Designing a minibinder against a type I restriction enzyme R protein domain

The target is a type I restriction enzyme R protein N-terminal domain-containing protein from Candidatus Amoebophilus.

Target sequence: MQFINFSTFNYKVRTIADKHYIFDIIRKKYVRLTPEEWTRQHLVHYLTQELSYPKGLIRIEKQIQGHYIVNRPDLVIYDRIGNPFLIAECKASHIPISDKVYSQLARYNRNLKAKLLVISNGQEYGCWKMSYDGLGHEILDTIPVFDSLV

Starting binder sequence: MNEKVEEGFRKAKKYLYNAKQYKKFGWAKEDIDAPLSLFLKTKKAVEKDLTEEQKKELDEFLEEFKKLQ

The predicted pose of the binder on its target:
């Protein structure tokens, strides 16, 4: 389990009718500020500002209201040729990062075949490098810098 | 300074910052209390390696957490 090394970033928060909204630098709009969204925005800032992941390769995926789209990770980062490279699940601060959460994210990854899985609750994160030979995964101490994996 | 102790202080500062933000946003008690739980684990993990001055500093962080609840 790795402590989040996220720097405090200059977030934009607005309050409208006692509800908080945070500016999402990927979707380029204010979104409802929830504990999960706070985690997601910090992770996105860390990936782009500290680890050089291009914003243009990042997609934020949400469940579509009224339909069960439960097999999608919260966040997908693609490599330069368009394949999924990193998928992430963002949790509220009180949710522990567990083997169950990892197993669910790994199940999503069966068809995506991303090389990295990340789970964070805004306090800590886990990072797993996936094996495609079916032999398992490797736990990484940190999320790799973009393009540091050949 | 011990690298483990340095990391412990970085964690403590971030957990306190998070708790203050979560309270500012009016989130549920379980979300506000989560950083405190992690702070206590961190303090326990490094406590045998602390100087007396460092012990006092972490106790001051704990007092800051108590002011939030």
């Amino acid at each position: 389990m790795q402590f989040i090394n996220f720097s405090t970033f200059n977030y934009k928060v607005r309050t409208i009718a006692d509800k908080h909204y945070i500016f999402d630098i990927i979707r380029k709009k204010y979104v409802r500020l929830t504990p999960e969204e706070w985690t997601r925005q910090h992770l996105v800032h860390y990936l782009t500002q500290e680890l050089s992941y291009p914003k243009g390769l990042i997609r934020i995926e949400k469940q579509i209201q009224g339909h069960y789209i439960v097999n999608r990770p919260d966040l997908v980062i693609y490599d330069r040729i368009g394949n999924p490279f990193l998928i992430a699940e963002c949790k509220a601060s009180h949710i522990p990062i567990s083997d169950k959460v990892y197993s669910q994210l790994a199940r999503y990854n069966r068809n995506l075949k991303a090389k990295l899985l990340v789970i964070s609750n805004g306090q800590e994160y886990g990072c797993w490098k996936m094996s495609y030979d079916g032999l398992g995964h490797e736990i990484l101490d940190t999320i790799p810098v973009f393009d540091s994996l050949v | 300074m011990n690298e483990k102790v340095e990391e412990g202080f970085r964690k403590a500062k971030k957990y306190l910052y998070n708790a203050k933000q979560y309270k500012k946003f009016g989130w549920a008690k379980e979300d506000i209390d989560a950083p405190l739980s992690l702070f206590l684990k961190t303090k326990k993990a490094v406590e045998k390696d602390l100087t007396e001055e460092q012990k006092k500093e972490l106790d001051e962080f704990l007092e800051e957490f108590k002011k939030l609840q």

Every structure and outcome here comes from computational prediction, and none from a binding experiment.

1. Our first candidate changes Leu38 to Phe in the binder's second helix, where the leucine rests against the target's Gln123. In silico it ties with the template, our best design so far and at this point the starting one. The ring also reaches the target's Glu124, apparently to little benefit, and we keep leucine.

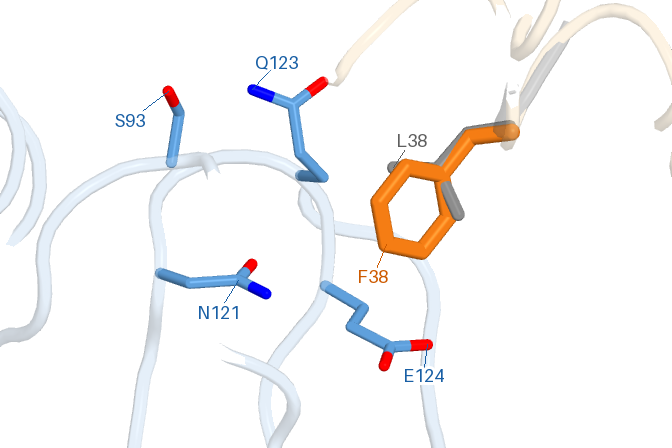
Leu38 to Phe near the target's Gln123 and Glu124, with the old side chain gray, the new one orange and target residues blue. These views use one predicted model apiece and draw its polar contacts as dashes; the text follows the consensus of the predictions, so the two can differ.

2. Next we change Tyr15 to Arg in the first helix and Ala34 to Thr in the second. The tyrosine lies against the target's Phe3 and Gln123, the alanine against its Ser93 and His94. This candidate underperforms in silico and cannot be placed reliably on the target. Losing an aromatic ring or crowding a small site could be responsible, but we cannot tell which.

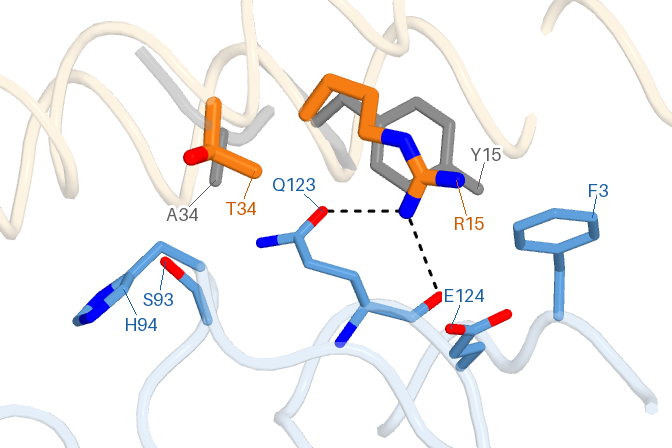
Tyr15 to Arg and Ala34 to Thr, with the target's Phe3, Ser93, His94 and Gln123.

3. Now we change Asp31 to Ile in the second helix. The aspartate touches the target's Pro35 and His94 and hydrogen-bonds to its Ser93 and His94. The modelled interaction holds steady. Isoleucine gives up the side-chain hydrogen bonds but keeps the packing and the bond from its own backbone to Ser93, which may be enough. The template stays.

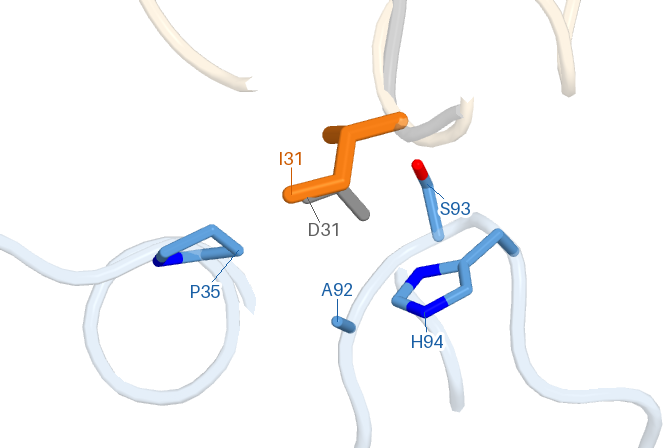
Asp31 to Ile beside the target's Pro35, Ser93 and His94.

4. This candidate pairs Phe25 to Tyr with Leu38 to Ile. Phe25, in the first helix, sits against the target's His20, Leu33 and Trp38, while Leu38 meets its Gln123. We expect a weaker binder. Both new residues keep those partners, and elsewhere the binder's Tyr15 gains a hydrogen bond to the Gln123 backbone as its Lys14 leaves the target's Phe3. The contacts offer no clear explanation.

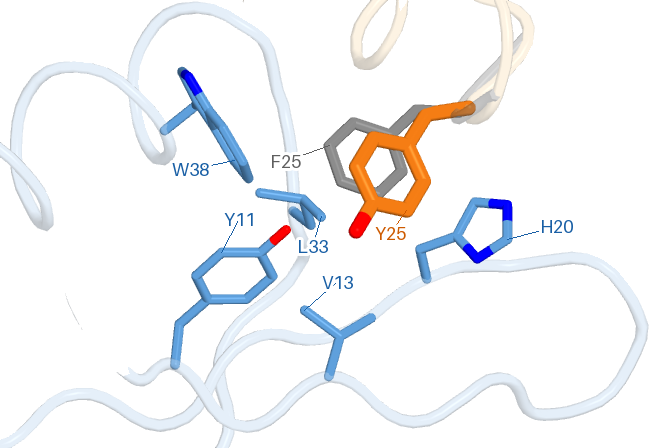
Phe25 to Tyr among the target's His20, Leu33 and Trp38.

5. Here we change Tyr17 to Asn and Leu38 to Met. Tyr17, in the first helix, touches the target's Thr8, and Leu38 its Gln123. The modelled interaction is about the same. Asparagine makes no lasting contact, while methionine still meets Gln123. Tyr17 seems to contribute little in this arrangement, and we adopt neither change.

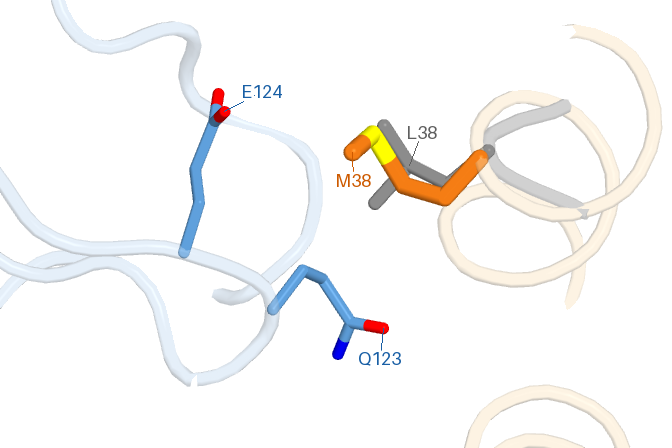
Leu38 to Met next to the target's Gln123 and Glu124.

6. We turn to Glu7 to Tyr, early in the first helix, where the glutamate only grazes the target's Phe3. The candidate draws level in silico. The new ring does settle against Phe3, but this contact at the edge of the interface seems to add little, and Glu7 stays.

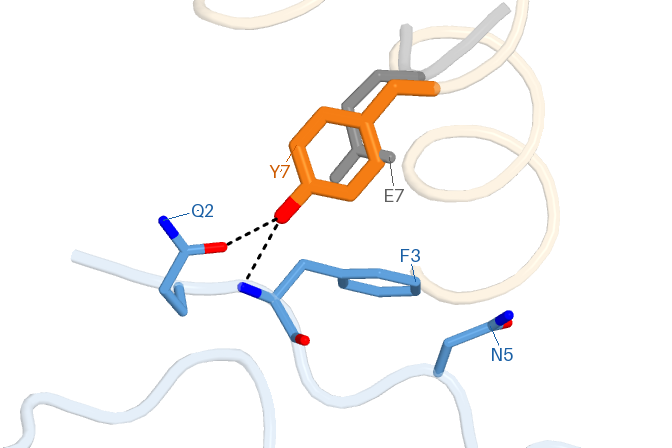
Glu7 to Tyr near the target's Gln2, Phe3 and Asn5.

7. The next change is Gln21 to Asn in the first helix. The glutamine hydrogen-bonds to the target's Tyr11 and leans on its Trp38. This candidate outperforms the template in silico and replaces it. Asparagine keeps both contacts, and its neighbors gain new ones: the binder's Tyr17 now meets Trp38 and hydrogen-bonds to the target's His42, and the binder's Asn18 hydrogen-bonds to Trp38. The shorter side chain probably lets the helix seat more snugly.

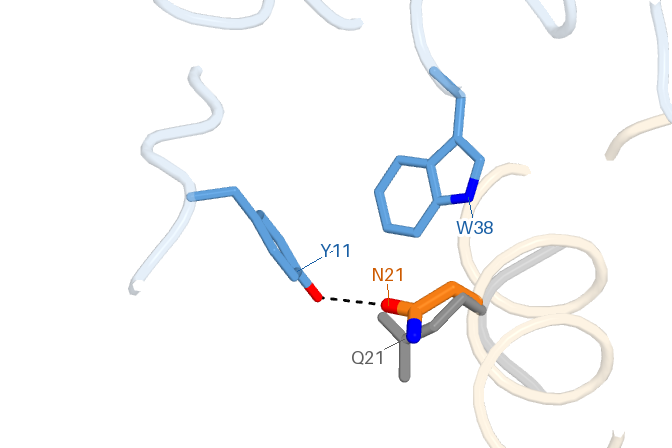
Gln21 to Asn with the target's Tyr11 and Trp38.

8. On this template we change Trp27 to Thr and Asp31 to Thr. Trp27, in the loop between the first two helices, covers the target's Leu33, Thr34, Pro35 and Trp38, while Asp31 hydrogen-bonds to its Ser93 and His94. The modelled interaction gets much weaker, and no dependable binding arrangement emerges. Stripping a large ring from a mostly nonpolar patch is a plausible cause, though the change at 31 may share the blame.

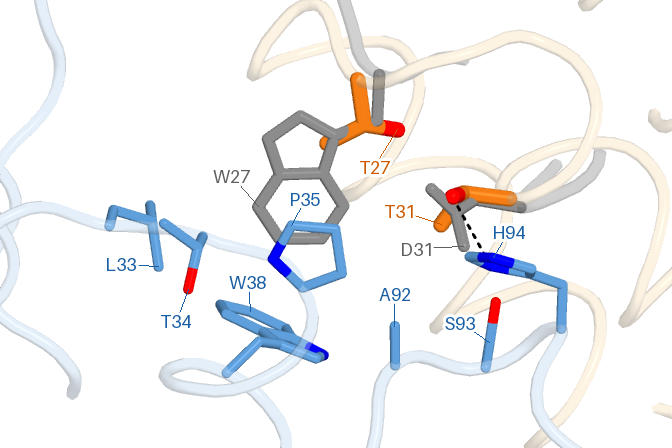
Trp27 to Thr and Asp31 to Thr, with the target's Leu33, Pro35, Trp38, Ser93 and His94.

9. Consider Phe25 to Thr. The phenylalanine now nestles among the target's Val13, His20, Leu33 and Trp38. The result is expected to be a weaker binder. Threonine merely brushes His20, and new contacts elsewhere do not compensate. It is probably too small and polar to cover this largely hydrophobic surface.

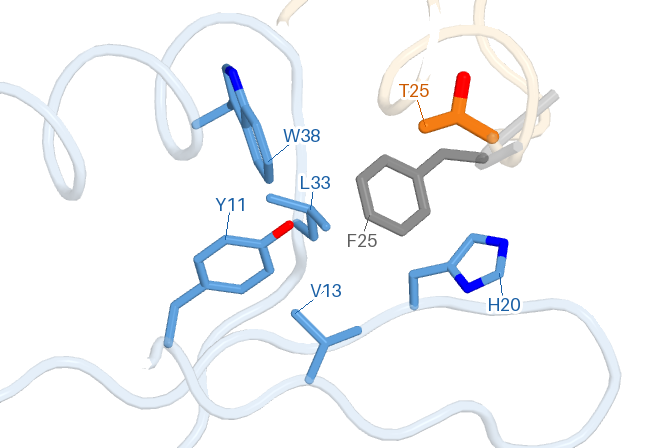
Phe25 to Thr among the target's Val13, His20, Leu33 and Trp38.

10. We now change Lys14 to Asn and Leu16 to Phe, both in the first helix. The lysine touches the target's Phe6, and the leucine has no regular partner on the target. In silico, little separates candidate and template. Asn14 meets the target's Phe3 and Asn5 and hydrogen-bonds to the backbone of its Ile4 and Phe6, while Phe16 stays unengaged. The new bonds may only repay the cost of displacing water, and we keep the template.

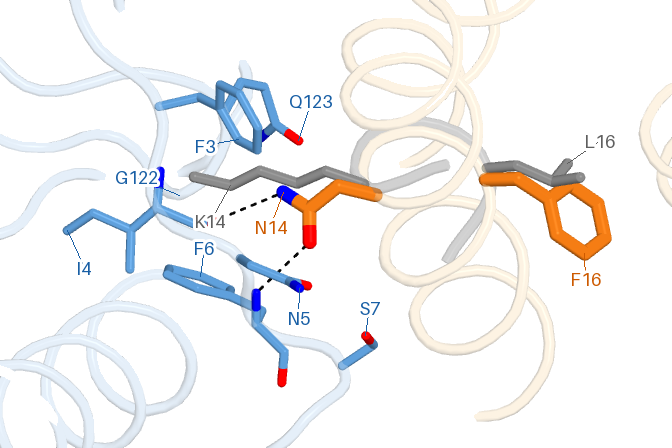
Lys14 to Asn and Leu16 to Phe, with the target's Phe3, Ile4, Asn5 and Phe6.

11. This candidate changes Tyr17 to Met. The tyrosine currently lies against the target's Phe6, Tyr11 and Trp38 and hydrogen-bonds to its His42. The modelled interaction gets weaker. Methionine finds no steady partner, and the binder's Asn18 and Asn21 lose their hydrogen bonds to Trp38 and Tyr11. Tyr17 looked dispensable in candidate 5, but with Asn21 in place it appears to support a whole network.

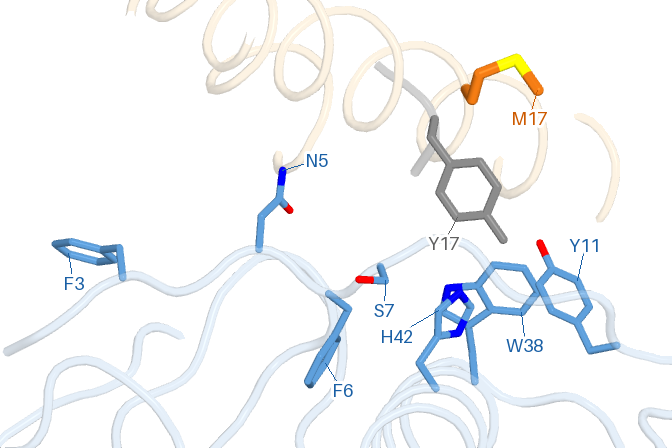
Tyr17 to Met near the target's Phe6, Tyr11, Trp38 and His42.

12. Next come Asn21 to Ile and Phe25 to Tyr. Asn21 hydrogen-bonds to the target's Tyr11 and touches its Trp38, and Phe25 contacts its Val13, His20, Leu33 and Trp38. The pair underperforms in silico. Isoleucine touches Tyr11 and Trp38 but cannot supply the hydrogen bond, Tyr25 loses Trp38, and the binder's Tyr17 and Asn18 lose their bonds to the target's His42 and Trp38. The disrupted network is a likely reason, though either change could be behind it.

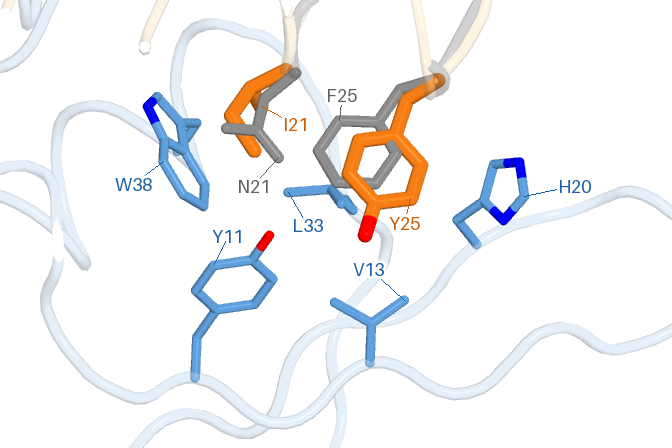
Asn21 to Ile and Phe25 to Tyr, with the target's Tyr11, His20, Leu33 and Trp38.

13. Here we change Pro35 to Gln in the binder's second helix and Glu60 to Trp in its third. The proline rests on the target's Gln123, and the glutamate has no steady target contact. A weaker binder is expected. Gln35 hydrogen-bonds to Gln123 and Trp60 stays unengaged, but the binder's Asn18 loses contacts with the target's Gly122 and Gln123, and its Tyr22 leaves Ser93. Proline may help set the local geometry, although we cannot exclude an effect of Trp60.

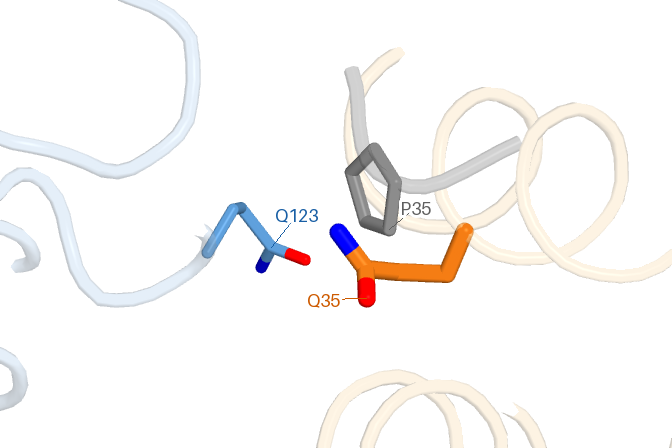
Pro35 to Gln in the binder, beside the target's Gln123.

14. We try Lys14 to Phe, at the first-helix position that touches the target's Phe6. The modelled interaction gets stronger, and this becomes the template. The ring lies against the target's Asn5, Phe6, Thr8 and Gln123, although the binder's Asn18 and Tyr22 give up contacts with Gln123. A broad, nonpolar side chain likely fills the space between these target loops better than lysine or asparagine does.

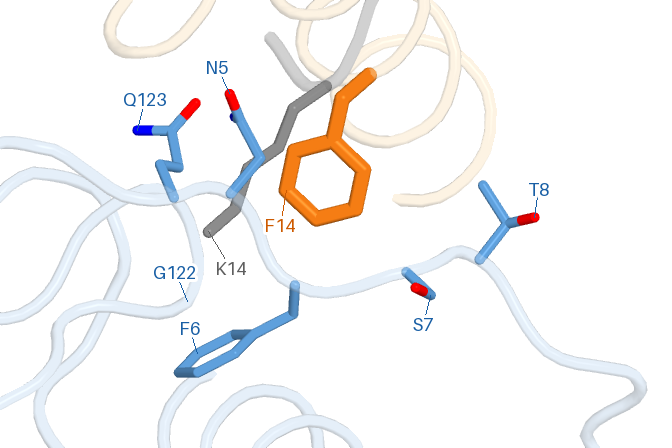
Lys14 to Phe among the target's Asn5, Phe6, Thr8 and Gln123.

15. Now we combine Trp27 to Phe with Asp31 to Glu. Trp27 covers the target's Leu33, Thr34, Pro35 and Trp38, and Asp31 touches its Pro35 and hydrogen-bonds to its Ser93 and His94. This candidate is expected to be a stronger binder, and we carry both changes forward. Phe27 covers the same patch, while Glu31 adds packing on His94 and hydrogen bonds to the backbone of Ser93 and His94. The binder's Asn18 and Tyr22 also bond to the target's Gln123. Glutamate's longer reach may suit this loop, but we cannot divide the credit.

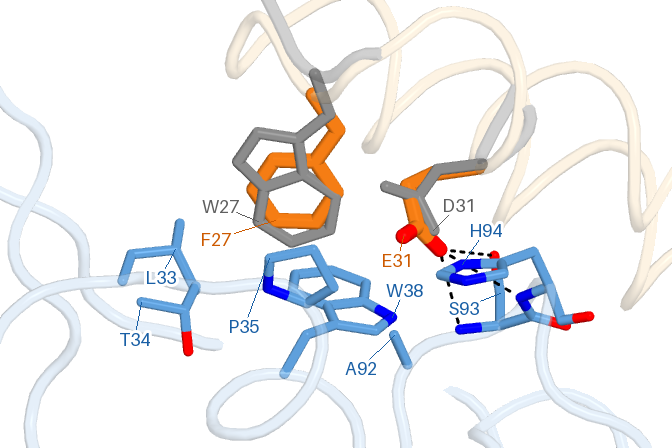
Trp27 to Phe and Asp31 to Glu, with the target's Leu33, Pro35, Trp38, Ser93 and His94.

16. This candidate changes Tyr17 to Phe and Phe27 to Leu. Tyr17 touches the target's Thr8, Tyr11, Trp38 and His42, with a hydrogen bond to His42, and Phe27 spans its Leu33, Thr34, Pro35 and Trp38. It underperforms by a wide margin in silico, leaving its position on the target uncertain. One change removes a hydrogen-bonding hydroxyl and the other an aromatic ring, and either loss could matter.

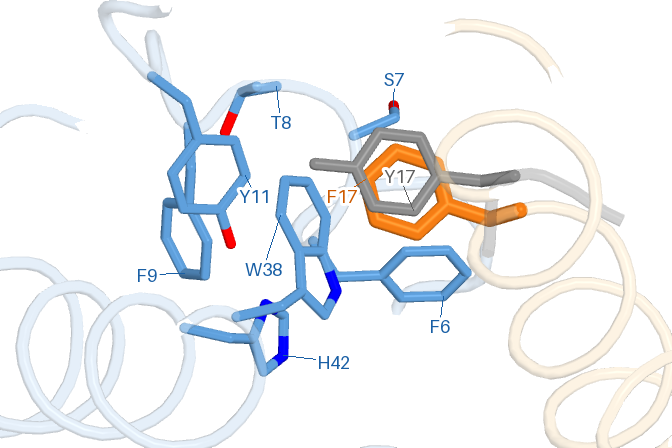
Tyr17 to Phe near the target's Thr8, Tyr11, Trp38 and His42.

17. We change Phe14 to Leu and Tyr15 to Phe. Phe14 contacts the target's Asn5, Phe6, Thr8 and Gln123, and Tyr15 hydrogen-bonds to its Glu124. The modelled interaction is essentially unchanged. Leu14 meets the target's Phe3, Phe6 and Gln123, and Phe15 trades the hydrogen bond for packing on Gln123. Hydrophobic bulk at 14 may matter more than the ring itself. The template stays.

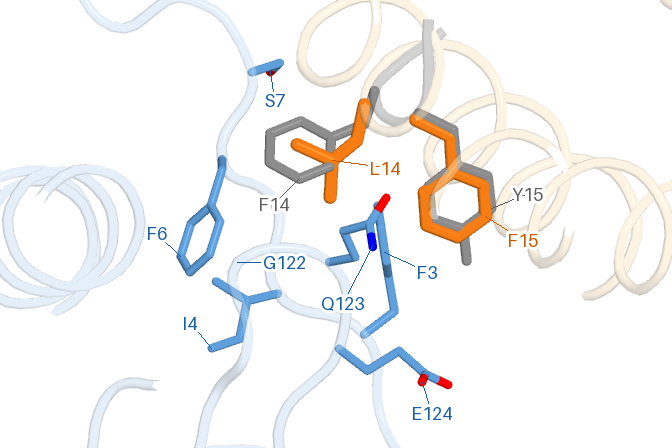
Phe14 to Leu and Tyr15 to Phe, with the target's Phe3, Phe6, Gln123 and Glu124.

18. Here the change is Glu31 to Ala. The glutamate lies against the target's Pro35 and His94 and hydrogen-bonds to its Ser93 and His94. The modelled interaction gets weaker. Alanine keeps only the bond from its backbone to Ser93, and the binder's Phe14 and Tyr15 lose contacts too. Since isoleucine could stand in for aspartate earlier, lost packing may count alongside lost hydrogen bonds.

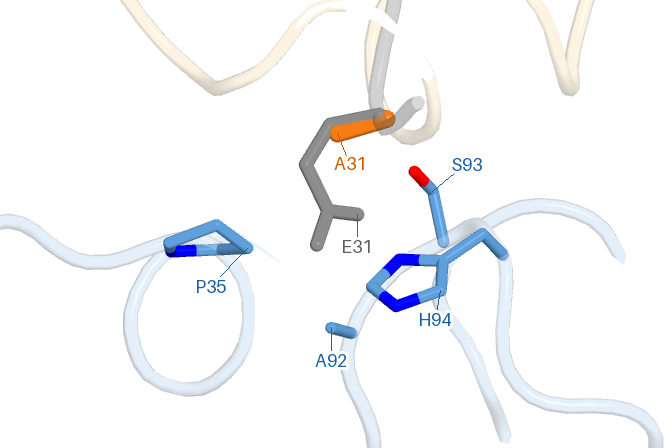
Glu31 to Ala beside the target's Pro35, Ser93 and His94.

The best design overall is candidate 15, which carries Lys14 to Phe, Gln21 to Asn, Trp27 to Phe and Asp31 to Glu. Its interface is confidently predicted, and it is expected to be a much stronger binder than the starting design.

Final binder sequence: MNEKVEEGFRKAKFYLYNAKNYKKFGFAKEEIDAPLSLFLKTKKAVEKDLTEEQKKELDEFLEEFKKLQ

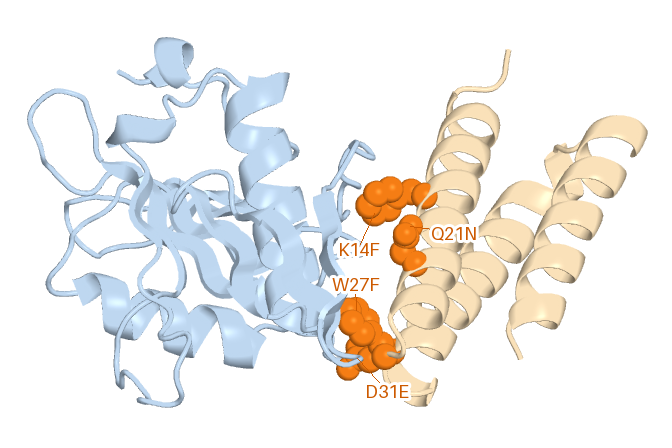
The final complex, with the target pale blue, the binder pale orange and side chains that differ from the start as orange spheres.

So what does this target want? The predictions favor a binder that surrounds the target's Trp38 with aromatic rings and well-placed hydrogen bonds. Phenylalanines at binder positions 25 and 27 cover the patch around the target's Leu33 and Trp38. Tyr17 and a short, polar Asn21 bond to the target's His42 and Tyr11, while the binder's Asn18 and Tyr22, never varied here, link Trp38 to Gln123. On the flanks, the predictions favor a bulky hydrophobic residue at 14, against the target's Phe6, and a side chain at 31 large enough to meet its Pro35 and His94, with glutamate adding hydrogen bonds.

They argue against threonine at 25, alanine at 31 and, once Asn21 is present, methionine at 17. Tyrosine at 25, nonaromatic residues at 27, isoleucine at 21 and glutamine at 35 also deserve caution, though each was tested only alongside another change. Extra bulk at 7 or 38 adds contact without a predicted gain in binding.